The starting design was a nanobody (VHH) of 122 residues, modelled with its three CDR loops against a largely helical surface of its target, a helix-turn-helix transcriptional regulator from Bacteroidota. All structures and binding effects described here were predicted by computation, not measured.

Target sequence, possibly one domain of the protein: MMKTKVRFENEKLQYSAILMKALAHPLRLKILEFIDLQGVINVNKIYNTLKIEQSVTSQHLKLLRMAGVVKARKEGKFMHYQIDYTILERAERAVNNFLNK

Starting nanobody: EVKLVESGGGLVQPGGSLRLSCAASGFAFSLYIMAWYRQTPGKQRDLVADITVTGDTDYGDSVKGRFTISRDNTKNTVYLQMNSLKPEDTAVYYCTAENPISVDNGNTDPSWGQGTQVTVSS

Here is the predicted structure of the unmutated complex.
Amino acid sequence: MMKTKVRFENEKLQYSAILMKALAHPLRLKILEFIDLQGVINVNKIYNTLKIEQSVTSQHLKLLRMAGVVKARKEGKFMHYQIDYTILERAERAVNNFLNK
Amino acid sequence: EVKLVESGGGLVQPGGSLRLSCAASGFAFSLYIMAWYRQTPGKQRDLVADITVTGDTDYGDSVKGRFTISRDNTKNTVYLQMNSLKPEDTAVYYCTAENPISVDNGNTDPSWGQGTQVTVSS
């Protein structure tokens, strides 16, 4: 087919947009930086240390989880979060590919 | 148009098992967060389980260890395996779908199926 109907519904491209939207917020980047330093950490420690309201912190963590940037797991009585570095590596590669074009 | 069709509900004895299915169409299934909610008459809809675009799962406390959510992106279907069923699991179960890119400041606007009845009774 000689049409240029490259599938704009390409799932990899669409997921990249989801991922970039999730990362495009200064407070979410601050939360991620803190989790990166700590490894696996509960939500209480995040909002107390960063001095962010609990509800705001939970909303941002939800957005990050929905995009796949963090994983949530219950450990004992508390919900814990950790970064999925495979996903962050995909984001880095996508940005690098765009900038080298 | 998002379309979600639940199936697999029915009557089962306590201790029994059921597997719910939700067939999805009209959207790029692999990019959506899928979830199951349940509702008993006169009560709010409660999250039963969800599964993200990368396969991360979360469960309501009362079902954790007994229920398993899974998805098959090749069949555009999400499942809820329900084991060790109890009378308190009796409810209408709803499948939901939500695109993460449309979520704004943590507020959600999922699409809902019509629901399937699960009844756990002797």

Residues are numbered sequentially along each chain, not by an antibody scheme. In CDR1, S30 hydrogen-bonded to target E11, and L31 lay against target Q14, Y15 and I18. In CDR2, D50 and D56 both formed salt bridges with target R65, while framework residue D61 paired with target K74. CDR3 spread P100, I101 and V103 over a hydrophobic patch made of target A17, I18, L63 and M66.

Each candidate was made by swapping residues in the incumbent, the best design up to that point, and was compared with it.

## Candidate 1: T52W

The CDR2 swap T52W ranked worse than the starting design and was dropped. Threonine had rested against target R65, whereas tryptophan yielded no reliable model of the complex. A large indole ring may have crowded the salt bridges around that arginine.

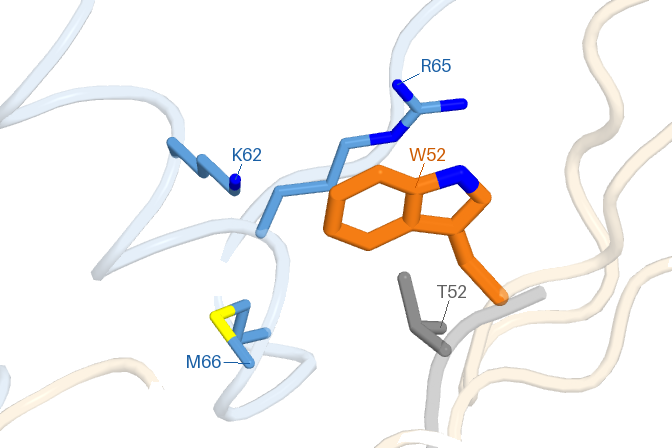
T52W beside target K62, R65 and M66, with the old side chain in gray, the new one in orange and target residues in blue. In every panel, a dashed line is a polar contact in that particular model; only those that persist from model to model count as bonds in the text.

## Candidate 2: A28T and V53L

Combining A28T in CDR1 with V53L in CDR2 gave a design that was expected to be a stronger binder. Alanine had only grazed target E11 and Q14, but threonine packed against E11 and hydrogen-bonded to Q14. Leucine kept valine's contact with target Y15 and also reached target A67. In CDR3, the G106 backbone gained a hydrogen bond to target K62, and T108 met target M66.

Both larger side chains plausibly filled spare room, though their contributions could not be separated. This candidate became the incumbent.

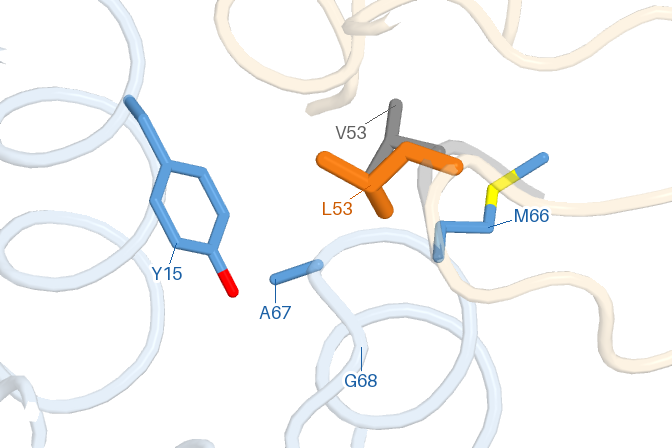
V53L with target Y15, M66, A67 and G68.

## Candidate 3: V103I

With V103I in CDR3, the design ranked about the same, and the incumbent stayed. Like valine, isoleucine touched target L63 and M66 and made a backbone hydrogen bond to target K21, so its extra carbon found no new partner. Binder T52 gained contact with target M66, while binder G106 and T108 lost their recently acquired contacts.

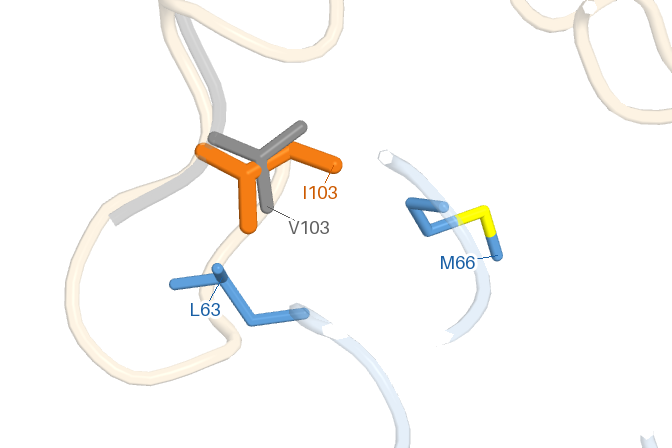
V103I next to target L63 and M66.

## Candidate 4: L31R and V103L

The pair L31R and V103L was strongly disfavored by the calculation and was discarded. Binder L31 had nestled among target E11, Q14, Y15 and I18, and binder V103 against target L63 and M66. The new design could not be placed with confidence. A charge in the partly hydrophobic CDR1 site was a likely cause, but the CDR3 swap could also have contributed.

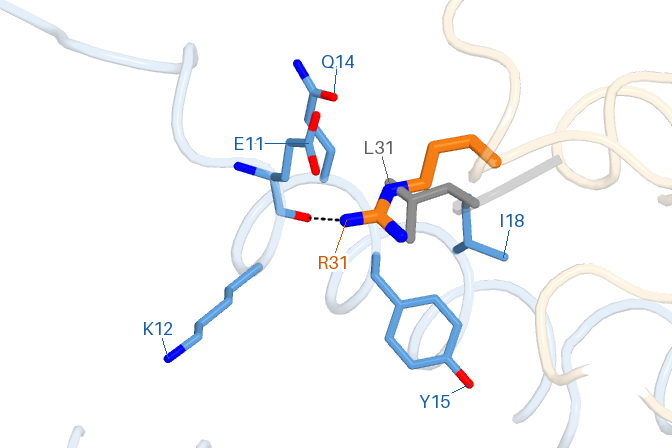
L31R among target E11, K12, Q14, Y15 and I18.

## Candidate 5: L31I and G106R

L31I together with G106R was expected to make a weaker binder, so neither was kept. Isoleucine held on to target Q14 and I18 but gave up leucine's contacts with target E11 and Y15. In CDR3, arginine found no lasting partner, and glycine's backbone hydrogen bond to target K62 disappeared. Glycine permits backbone shapes that other residues resist, so its replacement may have distorted the loop, although this pair alone could not assign the blame.

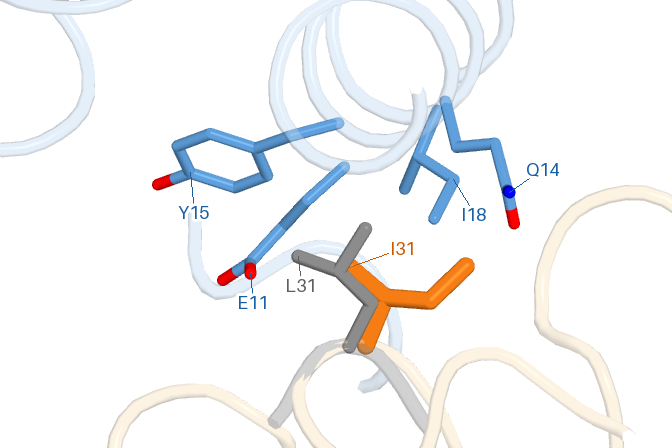
L31I with target E11, Q14, Y15 and I18.

## Candidate 6: D50W

D50W in CDR2 ranked far worse and was rejected. Tryptophan lay against target R65 and M66, but aspartate's salt bridge to R65 was gone. Other contacts went too, including binder T52 with target R65 and binder D56 with target K71. Added hydrophobic surface apparently could not make up for a lost charge pair.

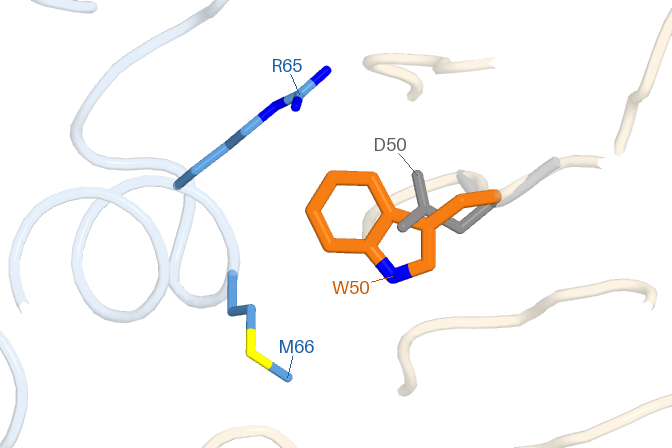
D50W facing target R65 and M66.

## Candidate 7: D50W and L53V

A design carrying D50W and the reversion L53V was expected to be a much weaker binder, and the incumbent stood. The swaps removed a carboxylate partner of target R65 and shortened the side chain that had reached target A67. No dependable pose emerged. Since D50W had been very costly alone, it could account for much of this result.

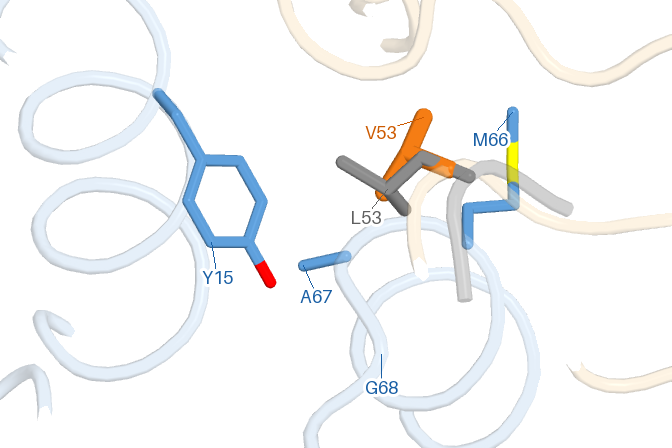
L53V near target Y15, M66, A67 and G68.

## Candidate 8: S30W and T108V

The calculation neither favored nor disfavored S30W with T108V, and they were not carried forward. In CDR1, tryptophan preserved serine's hydrogen bond to target E11 and added packing against target E11 and Y15, while binder L31 lost touch with E11. In CDR3, valine met target M66 just as threonine had. There seemed to be room for bulk at binder position 30, but the pair brought no net benefit.

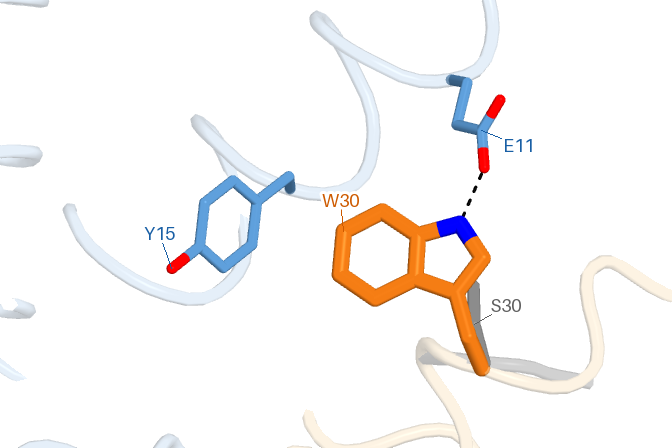
S30W alongside target E11 and Y15.

## Candidate 9: L31E

The single swap L31E ranked far worse and was set aside. Leucine had packed against target E11, Q14, Y15 and I18, whereas the glutamate variant had no convincing placement. A carboxylate would be a poor match for target Y15 and I18 and might also be repelled by target E11. Taken with candidate 4, this suggested that the site preferred a nonpolar side chain to either charge.

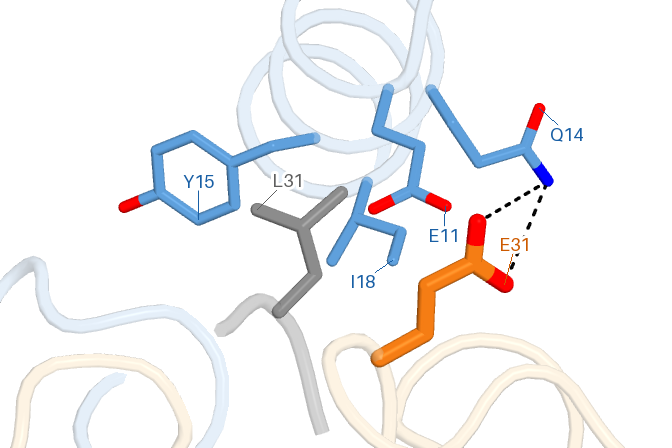
L31E amid target E11, Q14, Y15 and I18.

## Candidate 10: D56R and D58N

In CDR2, D56R plus D58N was heavily disfavored, leaving the incumbent unchanged. Binder D56 had held target R65 through a salt bridge and a backbone hydrogen bond, leaned on target K71 and hydrogen-bonded to the backbone of target A72. Binder D58 had merely brushed target R65 and M79. The new complex was too uncertain to interpret, but an arginine beside positively charged target residues was the more plausible problem.

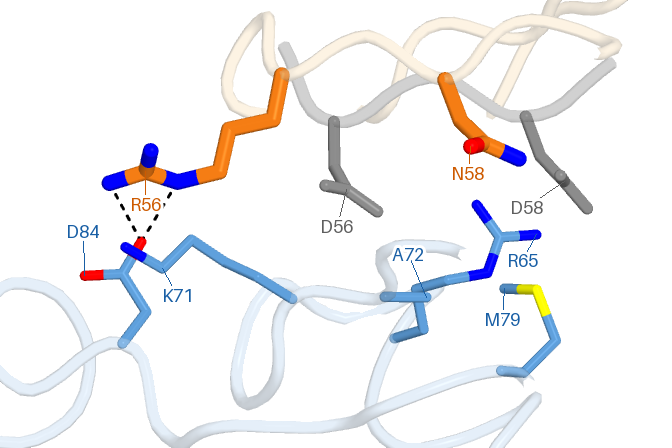
D56R and D58N with target R65, K71, A72, M79 and D84.

## Candidate 11: D56G and T57E

Swapping in D56G and T57E produced what was expected to be a far weaker binder, and both were dropped. Glycine had no side chain to continue aspartate's bonds with target R65 and A72, residues that binder T57 had only skimmed. Losing those bonds was a reasonable explanation, though without a trustworthy pose, added flexibility or the new glutamate could not be ruled out.

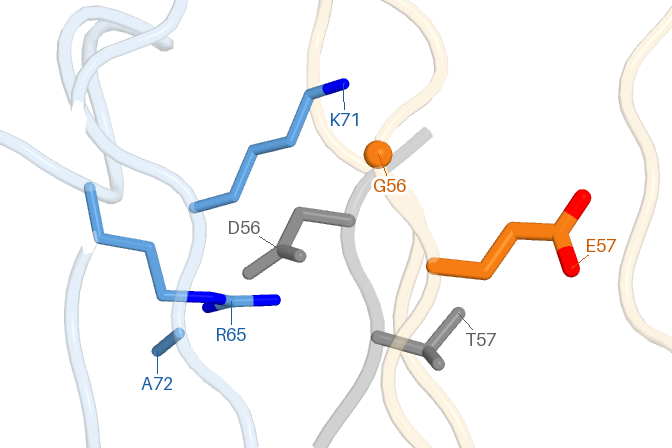
D56G and T57E beside target R65, K71 and A72.

## Candidate 12: D56T and D58L

D56T with D58L ranked worse and was not retained. Threonine kept only the packing against target K71, giving up the polar bonds to target R65 and A72. Leucine settled against target R73 and M79, more contact than aspartate had made there, and binder E98 gained a salt bridge to target K62. These additions may have cushioned the loss at binder position 56 without making up for it.

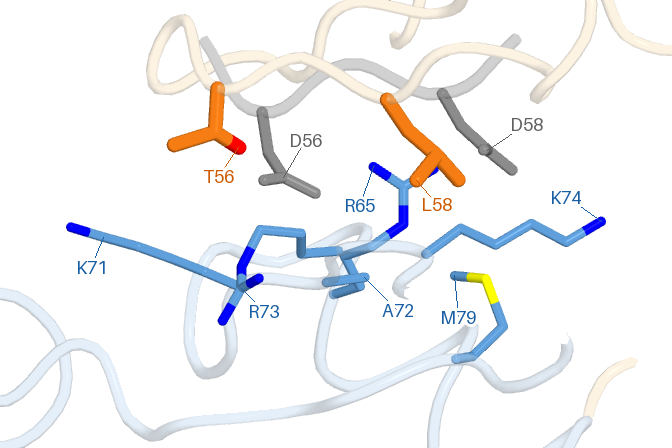
D56T and D58L near target R65, K71, A72, R73, K74 and M79.

## Candidate 13: I33Q

The CDR1 swap I33Q was favored by the calculation and gave a new incumbent. Glutamine packed against target M66 as isoleucine had, so the local contacts did not explain the gain. In CDR3, however, D104 formed a salt bridge with target R28 and met target K21 and L63, while I101 lost its contact with target A17 and its backbone hydrogen bond to K21. Binder T54 also left target I87. The benefit may have been indirect, through a resettling of CDR3.

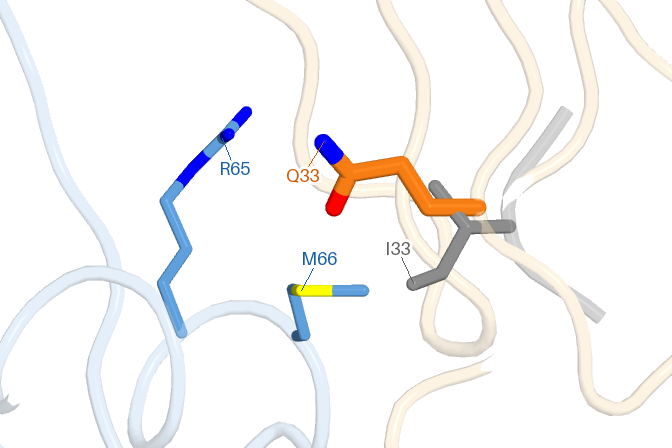
I33Q next to target R65 and M66.

## Candidate 14: L53R

With L53R, the nanobody was expected to be a weaker binder, so leucine stayed. Arginine still touched target Y15 but no longer reached target A67. In CDR3, I101 recovered its earlier contacts, but D104 lost salt bridges to target K21 and R28. The surface formed by the target's tyrosine and alanine seemed better served by a branched hydrocarbon than by a long, charged chain.

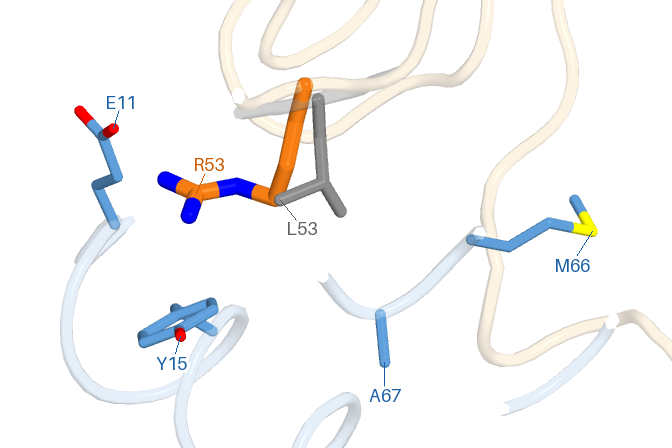
L53R with target E11, Y15, M66 and A67.

## Candidate 15: D50F

D50F ranked far worse and was discarded. Phenylalanine lay against target R65 where aspartate had formed a salt bridge. Binder D58 picked up a salt bridge to that arginine, but binder D56 lost its backbone hydrogen bond to it. As with tryptophan, an aromatic ring appeared to be a poor substitute for the small acid, even with another carboxylate stepping in nearby.

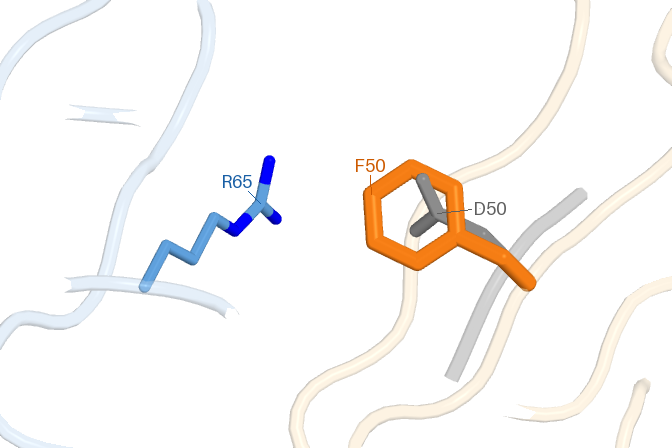
D50F facing target R65.

## Candidate 16: L31I and D58N

Together, L31I and D58N ranked better, and this design became the incumbent. Isoleucine kept the contacts with target Y15 and I18 and let go of the polar target residues E11 and Q14. Asparagine only grazed target R65 and M79, where aspartate had packed against M79. Elsewhere, binder T28 gained packing against target Q14, and binder T54 returned to target I87.

The swapped residues themselves made less contact, so the gain may have come from a better fit of their neighbors. L31I had also appeared in candidate 5, whose setback therefore probably reflected G106R or the different background.

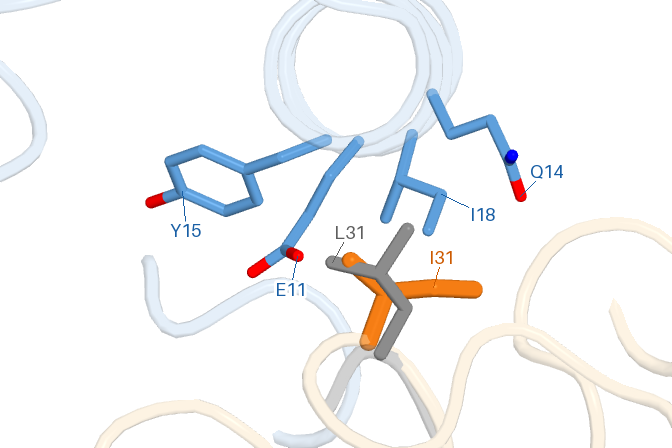
L31I among target E11, Q14, Y15 and I18.

## Candidate 17: N58D

The reversion N58D ranked about level with the incumbent, which kept its asparagine. Either residue made only glancing contact with target R65 and M79. This helped to untangle the previous pair: since undoing D58N made little difference, L31I was the likely source of that gain.

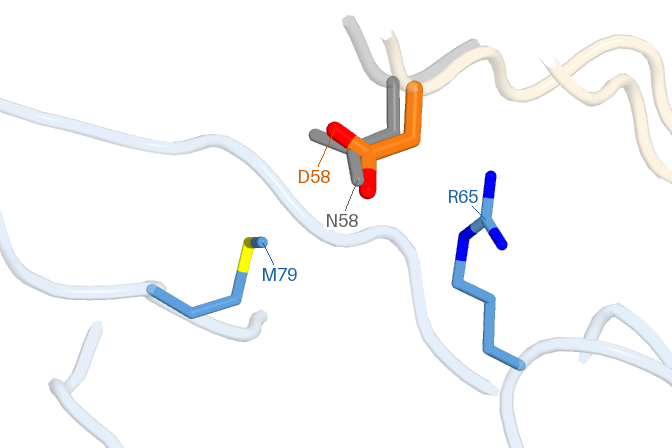
N58D beside target R65 and M79.

## Candidate 18: D56L

D56L was strongly disfavored and was not adopted. Leucine, similar to aspartate in shape but nonpolar, preserved the packing against target K71 and lost the polar bonds to target R65 and A72. Binder L53 also slipped off target A67, and binder V103 off target L63. This single swap supported what the earlier pairs had implied, that binder position 56 depended on its carboxylate.

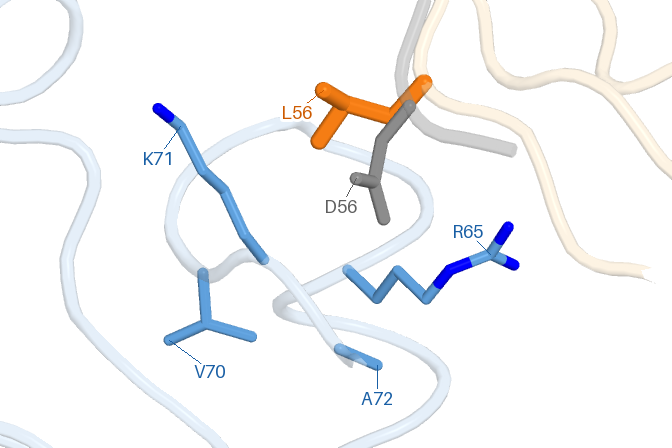
D56L with target R65, V70, K71 and A72.

## Candidate 19: V103Y and D104Q

The CDR3 swaps V103Y and D104Q left the ranking essentially unchanged, and the incumbent remained. Tyrosine kept valine's contacts with target L63 and M66 and extended to target K62. Glutamine still packed against target K21 and L63, but traded the salt bridge with target R28 for a hydrogen bond to the backbone of target I18. Gains and losses may have roughly cancelled.

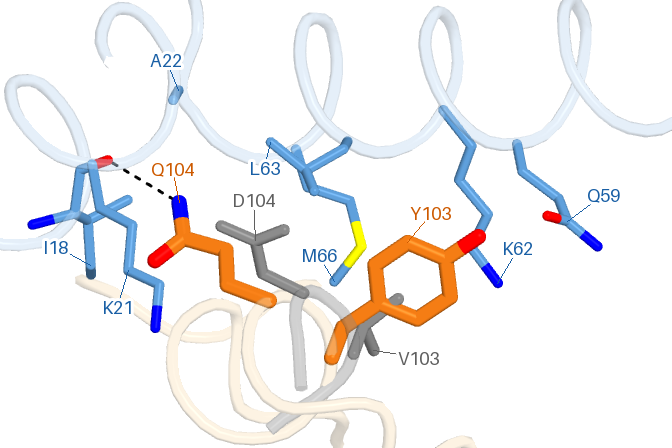
V103Y and D104Q near target I18, K21, A22, Q59, K62, L63 and M66.

## The resulting design and its lessons

The best design overall was candidate 16, carrying A28T, L31I, I33Q, V53L and D58N. It ranked far better than the start, and its interface was predicted with confidence.

Final nanobody: EVKLVESGGGLVQPGGSLRLSCAASGFTFSIYQMAWYRQTPGKQRDLVADITLTGDTNYGDSVKGRFTISRDNTKNTVYLQMNSLKPEDTAVYYCTAENPISVDNGNTDPSWGQGTQVTVSS

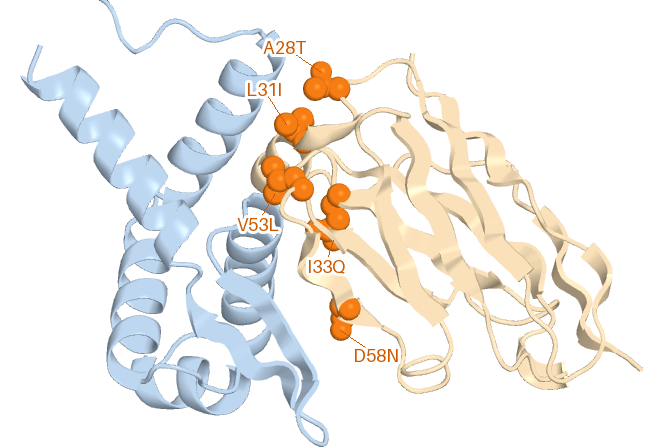
The whole final complex, with the target in pale blue, the binder in pale orange and side chains that differ from the start as orange spheres.

Above all, the predictions favored keeping aspartates at binder positions 50 and 56, both paired with target R65, and a small residue such as threonine at position 52 beside them. Around this charged center they favored medium-sized aliphatic side chains: binder I31 against target Y15 and I18, and binder L53 against target Y15 and A67. The latter arrived together with binder T28, a hydrogen-bond partner for target Q14. Glutamine was preferred to isoleucine at binder position 33, while P100, I101 and V103 in CDR3 covered target I18, L63 and M66.

Binder position 58 accepted either aspartate or asparagine, and designs with more bulk at 30 or 103 gained nothing. The swaps to avoid, by these predictions, were aromatic rings at binder positions 50 and 52, charged side chains at 31, arginine at 53 and possibly 106, and any of the tested replacements for the aspartate at 56.